# Fitting a nanobody to a VRR-NUC domain

The site on this VRR-NUC domain-containing protein from Acidaminococcaceae poses a mixed chemical problem. Its helices and loops set greasy side chains among acidic and basic ones, so a binder must cover nonpolar surface while accommodating the charges around it. Nothing here has been tested at the bench: every structure and every change in binding is a model's prediction.

Target sequence: MNKKDFLVTSGAMRSRKGNPETDIQNSVRDLLRADGWFVIRHQQGMGAHKGLSDLTALKDGETIYVEIKTPKGRLSEWQEIFKHDIEAHGGRYIVCRSVEDIYPVLTSISRLF

Starting nanobody, 116 residues: EVKLVESGGGLVQPGGSLRLSCAASGSISTFLIMGWYRQTPGKQRDLVADIEYGGSTEYGDSVKGRFTISRDNTKNTVYLQMNSLKPEDTAVYYCYGLSVRGRDYWGQGTQVTVSS

Predicted structure:
Amino acid sequence: MNKKDFLVTSGAMRSRKGNPETDIQNSVRDLLRADGWFVIRHQQGMGAHKGLSDLTALKDGETIYVEIKTPKGRLSEWQEIFKHDIEAHGGRYIVCRSVEDIYPVLTSISRLF
Amino acid sequence: EVKLVESGGGLVQPGGSLRLSCAASGSISTFLIMGWYRQTPGKQRDLVADIEYGGSTEYGDSVKGRFTISRDNTKNTVYLQMNSLKPEDTAVYYCYGLSVRGRDYWGQGTQVTVSS
């Protein structure tokens, strides 16, 4: 993403607060980091893999791909293809429509199972 | 080492209000859940209220509508606003935290006394 695209998007957003996807993404990232995951936030743009998730997180050799959506948001066709390809290759793909959707991968919750 | 430090307890008349605060100090631990429990002598600790990182709350039945829990994730601090206090709210109030890595943390407790 170039600076011009960022400025146009963020300029409008500075006068409006409460972007639900941005708020959910920040919380998910913070929780993953606190649980010891190395988190990469992907920028979408020309040359990026079509359907690439918003986040990739790595911990102890495990990689997860995390897509952030609003509560009623749907995966695009390219995101569905990406999800399928990740899962077909043994990868883990998680869609978060709320902060709670990331809880199953946190150490605190995994101890319940 | 992470420590939970309570403040805001004390003596108050029935119908009064108190605001409890609990701040996490020490390491950079993040809490999935922060909350408050209370205990009277000879009884188990009972849930007063808890709040998840994402803002979802739970309240004990006897405090619903009177108490409000909130948190500030940037300060690792949880607050309990206690309104319309009754003598039966008299107890030691303990701050609780569940870290995202699964460790439980308890504060030392702060006395709340509601006396007519």

Numbering runs sequentially along each chain rather than following an antibody scheme. Mutations are always in the binder, and each variant is made from and compared with the baseline, the best design up to that point.

## 1. p.Glu52Asp

With p.Glu52Asp, predicted binding improves, and the variant becomes the baseline. Either acid at this CDR2 position touches and hydrogen-bonds to target Tyr103, despite the like charge of target Glu100 nearby. Binder Ser56 gains a backbone hydrogen bond to target Arg14, so the shorter side chain may let the loop settle better.

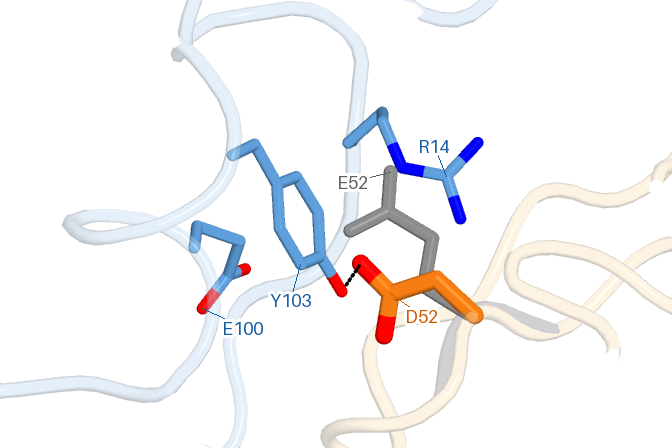
p.Glu52Asp near target Arg14, Glu100 and Tyr103 (blue), with the old side chain (gray) overlaid on the new pose and the new one in orange. In every panel, a dashed line is a polar contact in that particular model; the text follows the consensus of the predictions, so the two can differ.

## 2. p.Ser56Lys + p.Glu58Arg + p.Leu98Phe

The model suggests that this trio raises affinity, and all three mutations are carried forward. In CDR2, position 56 trades hydrogen bonds with target Arg14, Ser15 and Glu100 for bonds to the backbone of Phe6 and Thr9. Position 58 gives up a salt bridge to target Arg14 and lies against Met1 and Phe6. In CDR3, position 98 moves from target Leu7 to Lys3, Ser108 and Leu112. The binder also repositions, its Asp104 pairing with target Lys3, so no single mutation can take the credit.

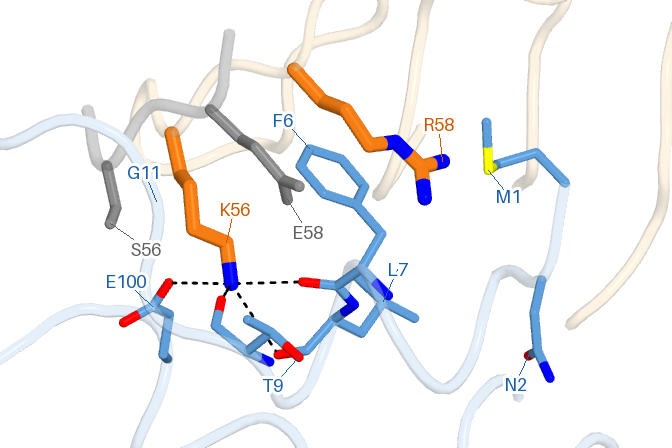
p.Ser56Lys and p.Glu58Arg with target Met1, Phe6, Thr9 and Glu100.

## 3. p.Tyr53Phe + p.Lys56Asn + p.Arg58Glu

The computed verdict on this set is essentially unchanged binding, so the baseline stays. Binder Phe53 keeps tyrosine's contacts with target Ser27 and Leu31, and Glu58 keeps arginine's with Met1 and Phe6. Binder Asn56 loses lysine's bonds to the target backbone but gains one to Glu100. Losses and gains may cancel.

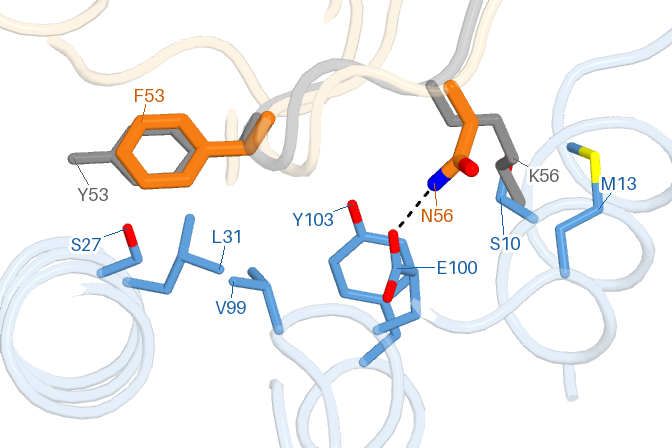
p.Lys56Asn and p.Tyr53Phe with target Ser10, Ser27, Leu31 and Glu100.

## 4. p.Tyr53Glu

The predicted consequence of p.Tyr53Glu is greatly weakened binding, and the model cannot place the binder reliably. The CDR2 tyrosine rests against target Ser27 and Leu31. Glutamate removes that ring and brings negative charge near target Asp30, probably a poor exchange on both counts.

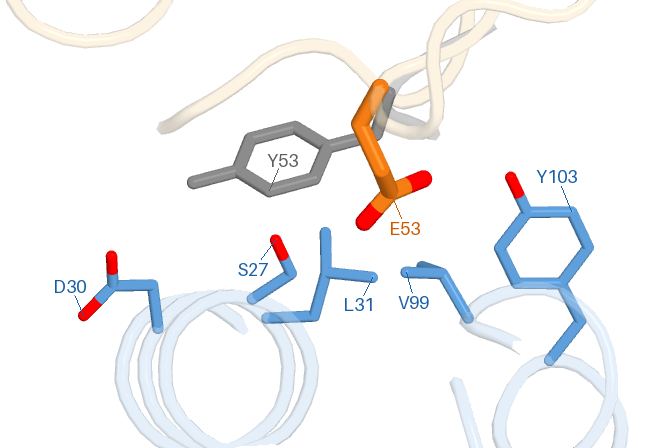
p.Tyr53Glu overlaid on the baseline pose, with target Ser27, Asp30 and Leu31.

## 5. p.Tyr96Leu

With p.Tyr96Leu, modelled binding holds about steady, and the mutation is not kept. Either residue at the base of CDR3 only grazes target Lys3, so there seems little to gain or lose.

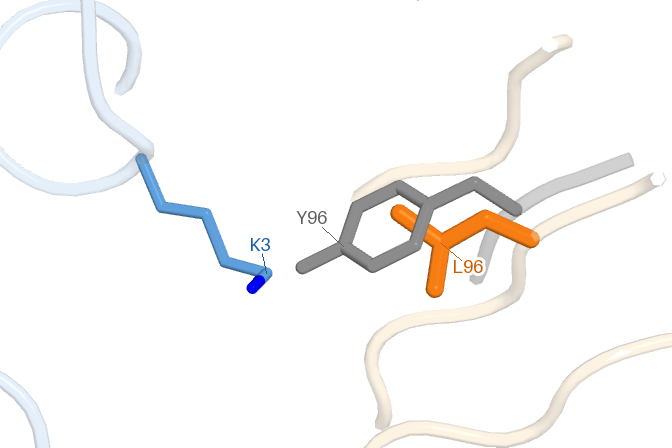
p.Tyr96Leu beside target Lys3.

## 6. p.Gly102Asp

The model suggests that p.Gly102Asp lowers affinity. The CDR3 glycine only brushes target Ser108 and Arg111, whereas aspartate contacts both and forms a salt bridge with Arg111. These gains do not explain the result; perhaps the loop needs glycine's small size or backbone freedom.

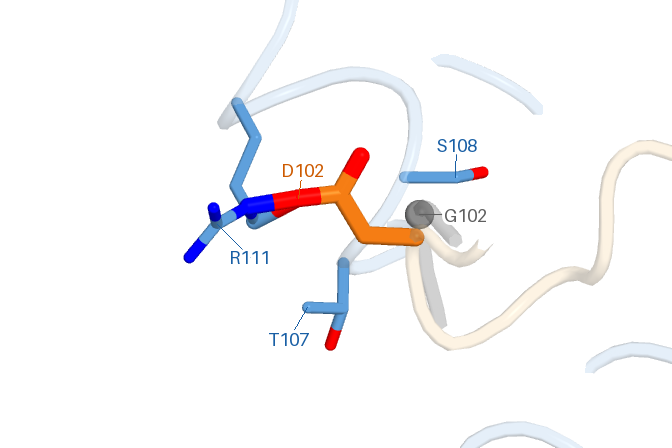
p.Gly102Asp with target Ser108 and Arg111.

## 7. p.Phe98Arg

For p.Phe98Arg, the predicted verdict is reduced binding. Phenylalanine sits against target Lys3, Ser108 and Leu112, but arginine hardly reaches Ser108. The binder moves, and its Ile33 loses target Lys3 and Phe6. A cation plausibly makes a poor substitute for a ring between a leucine and a lysine.

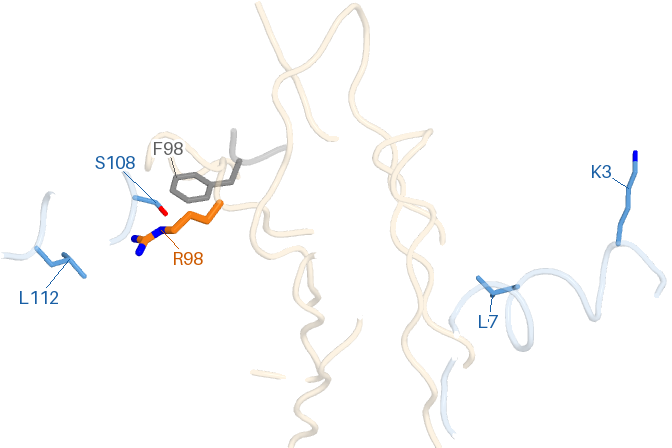
p.Phe98Arg with target Lys3, Ser108 and Leu112.

## 8. p.Asp52Asn

In the model, p.Asp52Asn results in far weaker binding, with no dependable pose. Binder Asp52 touches target Phe6 and hydrogen-bonds to Tyr103. Removing its charge should ease repulsion from target Glu100, which makes the outcome surprising. The carboxylate may be a better acceptor for the tyrosine hydroxyl than an amide is.

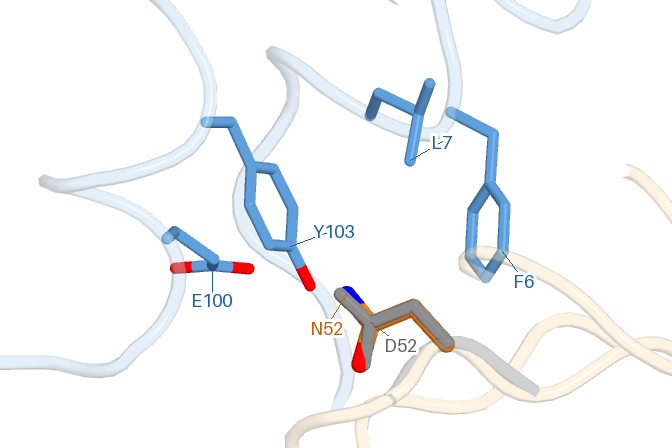
p.Asp52Asn overlaid on the baseline pose, with target Phe6, Glu100 and Tyr103.

## 9. p.Arg58Lys

Predicted binding stays about level with p.Arg58Lys, and the baseline is retained. Lysine makes no lasting contact where arginine meets target Met1 and Phe6, while binder Tyr53 gains a hydrogen bond to target Asp30. Arginine's contacts therefore look dispensable.

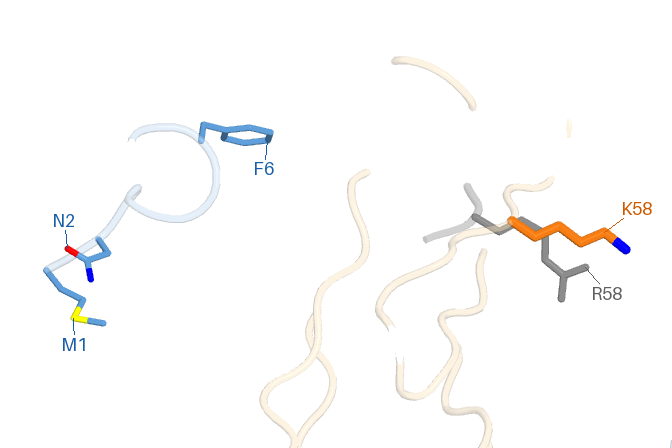
p.Arg58Lys with target Met1, Asn2 and Phe6.

## 10. p.Tyr53Val + p.Gly55Trp + p.Arg101Asn

The model suggests that these mutations leave affinity far lower, and it finds no convincing pose. Valine removes the ring that meets target Ser27 and Leu31, and tryptophan adds bulk near target Arg14. In CDR3, asparagine replaces an arginine that hydrogen-bonds to the backbone of target Asp35. Any of them could be responsible.

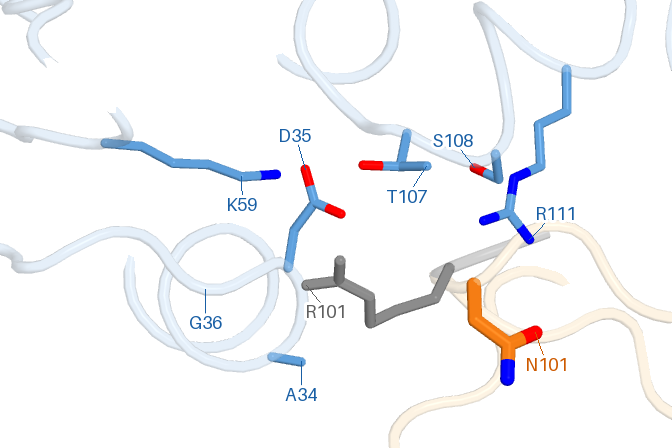
p.Arg101Asn overlaid on the baseline pose, with target Asp35 and Lys59.

## 11. p.Arg101Ala + p.Arg103His + p.Asp104Ser

The computed verdict on this CDR3 combination is reduced binding. Alanine loses the hydrogen bond to target Asp35, histidine loses a marginal contact with Arg111, and serine loses the salt bridge to Lys3. The binder settles differently, its Leu32 and Ile33 both leaving target Leu7. The lost polar links may matter, but their effects cannot be separated.

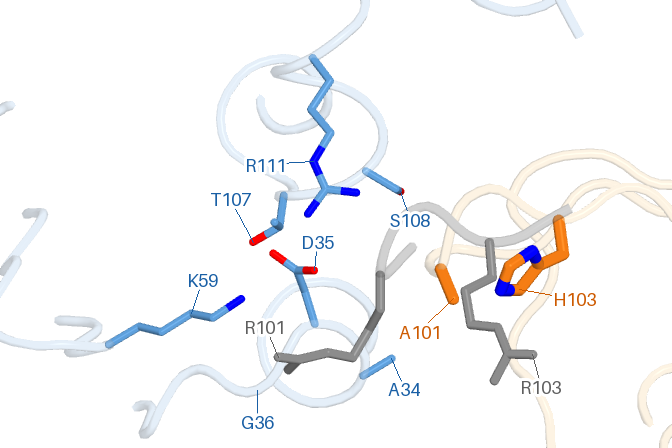
p.Arg101Ala and p.Arg103His with target Asp35, Ser108 and Arg111.

## 12. p.Gly102Leu

The expected consequence of p.Gly102Leu is much weaker binding. Leucine lies against target Ser108 and Ile109, but binder Leu32, Phe98 and Val100 lose contact with target Leu106, Ser108 and Asp35, respectively. As with aspartate, a side chain here seems to cost more than its own contacts return.

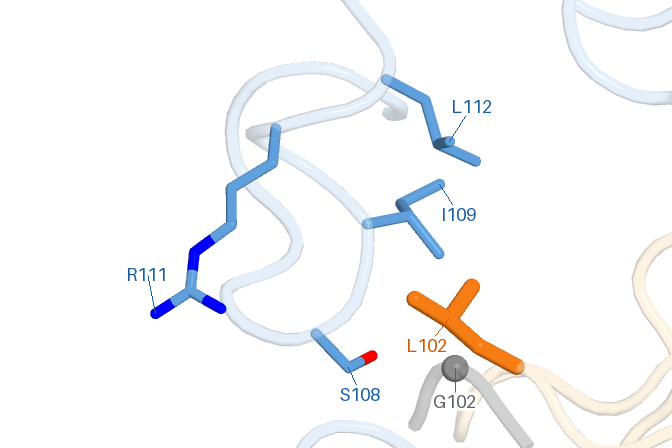
p.Gly102Leu with target Ser108, Ile109 and Arg111.

## 13. p.Asp52Glu + p.Arg58Lys + p.Phe98Asn

With this trio, predicted binding deteriorates sharply, and no trustworthy pose emerges. Lysine at 58 is tolerated alone, so suspicion falls on undoing the first mutation, beside target Tyr103, and on removing the ring next to target Lys3 and Leu112.

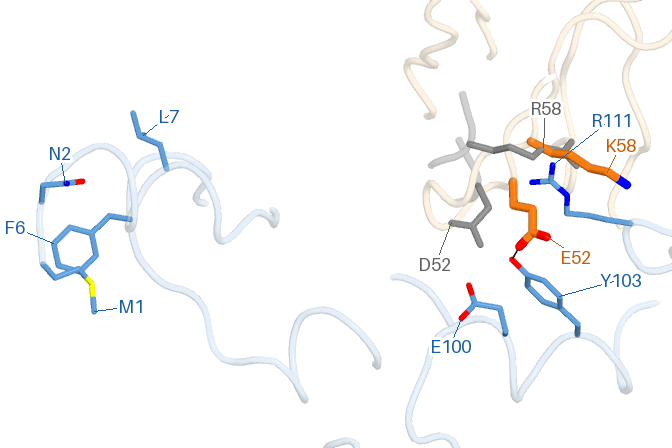
p.Asp52Glu and p.Arg58Lys with target Met1, Phe6, Glu100 and Tyr103.

## 14. p.Lys56Asp

The model suggests that p.Lys56Asp leaves affinity far lower, with the binder's placement unresolved. Lysine donates hydrogen bonds to the backbone of target Phe6 and Thr9, which a carboxylate cannot do. Aspartate may also repel target Glu100. Both ideas fit the earlier tolerance, in combination, of asparagine, a neutral donor.

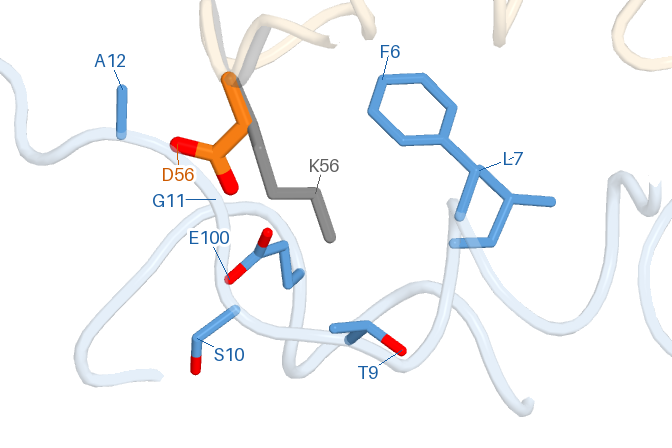
p.Lys56Asp overlaid on the baseline pose, with target Phe6, Thr9 and Glu100.

## 15. p.Gly55Asp

For p.Gly55Asp, the predicted verdict is improved binding, and it joins the baseline. Glycine only skims target Arg14, whereas the aspartate's main chain hydrogen-bonds to that of target Ser15. Binder Tyr53 gains a hydrogen bond to target Asp30, although binder Val100 loses its bonds to Ser108. The benefit may come from a better-seated CDR2, since no salt bridge appears.

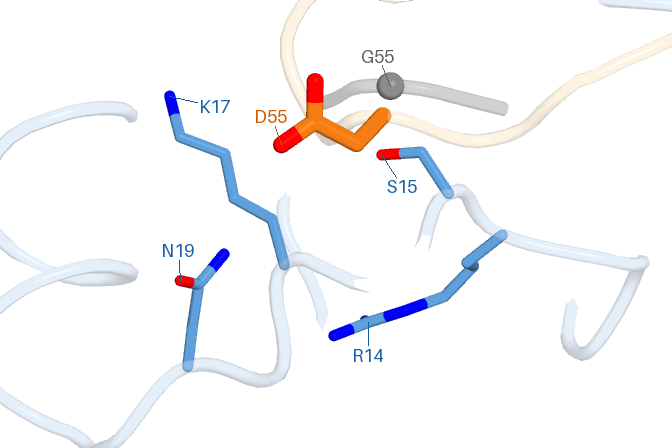
p.Gly55Asp with target Arg14, Ser15 and Lys17.

## 16. p.Thr57Ala

The modelled consequence of p.Thr57Ala is weakened binding. Alanine keeps the main-chain pairing with target Met13, but loses threonine's side-chain hydrogen bond to that backbone and its contact with Ser15. Binder Tyr53 also lets go of target Asp30, while binder Val100 regains Ser108. Threonine probably helps fasten CDR2 to this target loop.

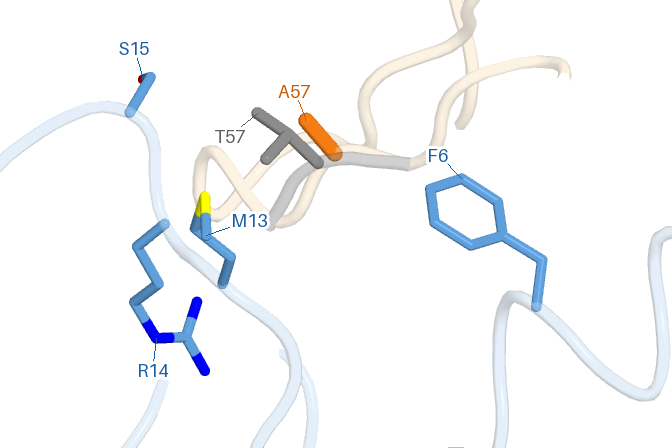
p.Thr57Ala with target Met13, Arg14 and Ser15.

## 17. p.Leu32Ser

With p.Leu32Ser, computed binding falls steeply, and the model settles on no reliable arrangement. This CDR1 leucine nestles among target Leu7, Leu31 and Tyr103. Small, polar serine would likely leave that hydrophobic patch unfilled.

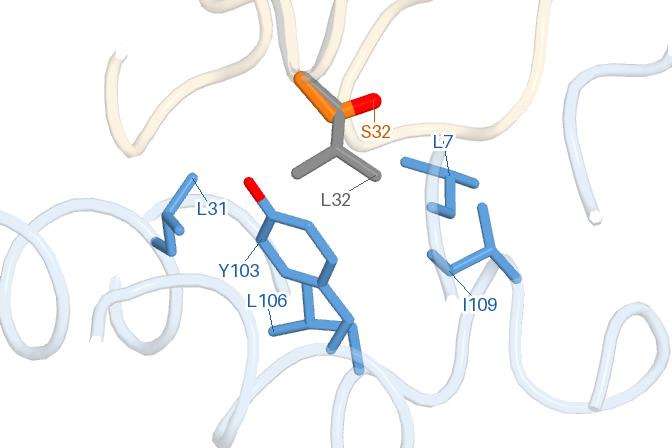
p.Leu32Ser overlaid on the baseline pose, with target Leu7, Leu31 and Tyr103.

## 18. p.Gly54Glu + p.Arg58Phe + p.Gly102Val

The model suggests that this combination leaves affinity far lower, again without a credible pose. Glutamate may crowd target Val99 and Tyr103, and phenylalanine replaces the arginine beside target Met1 and Phe6. Valine fills a position where aspartate and leucine both fare poorly, making it a suspect, though nothing isolates it.

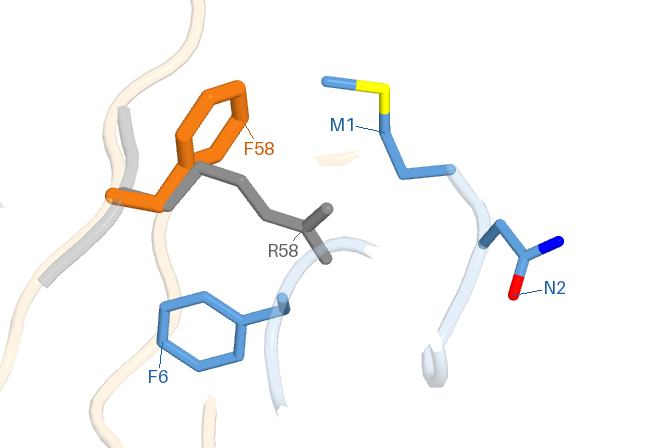
p.Arg58Phe overlaid on the baseline pose, with target Met1, Asn2 and Phe6.

## What this target wants

The best design is variant 15, carrying p.Glu52Asp + p.Gly55Asp + p.Ser56Lys + p.Glu58Arg + p.Leu98Phe. It is predicted to bind far better than the starting nanobody, though the model is only moderately confident of its interface.

Final sequence: EVKLVESGGGLVQPGGSLRLSCAASGSISTFLIMGWYRQTPGKQRDLVADIDYGDKTRYGDSVKGRFTISRDNTKNTVYLQMNSLKPEDTAVYYCYGFSVRGRDYWGQGTQVTVSS

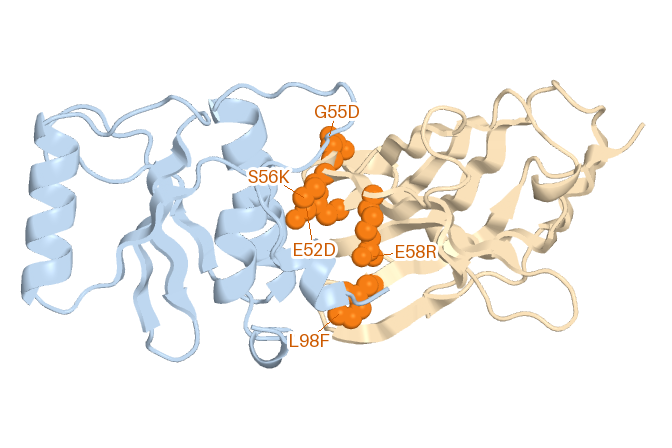
The final complex, with the target pale blue, the binder pale orange and side chains that differ from the start as orange spheres.

The predictions favor nonpolar bulk at three binder positions: leucine at 32 against target Leu7, Leu31 and Tyr103, an aromatic ring at 53 against Leu31, and phenylalanine at 98 beside Lys3 and Leu112.

The favored polar contacts are mostly in CDR2: aspartate at 52 for target Tyr103, and Asp55, a donor such as Lys56, and Thr57 for the target backbone between Phe6 and Ser15. The salt bridge from binder Asp104 to target Lys3 looks worth keeping, though it is never tested alone. Binder positions 58 and 96 appear more forgiving.

The predictions argue against acids at binder positions 53 and 56, serine at 32, asparagine at 52 and arginine at 98. They also favor leaving glycine at 102, where even a new salt bridge comes with weaker modelled binding.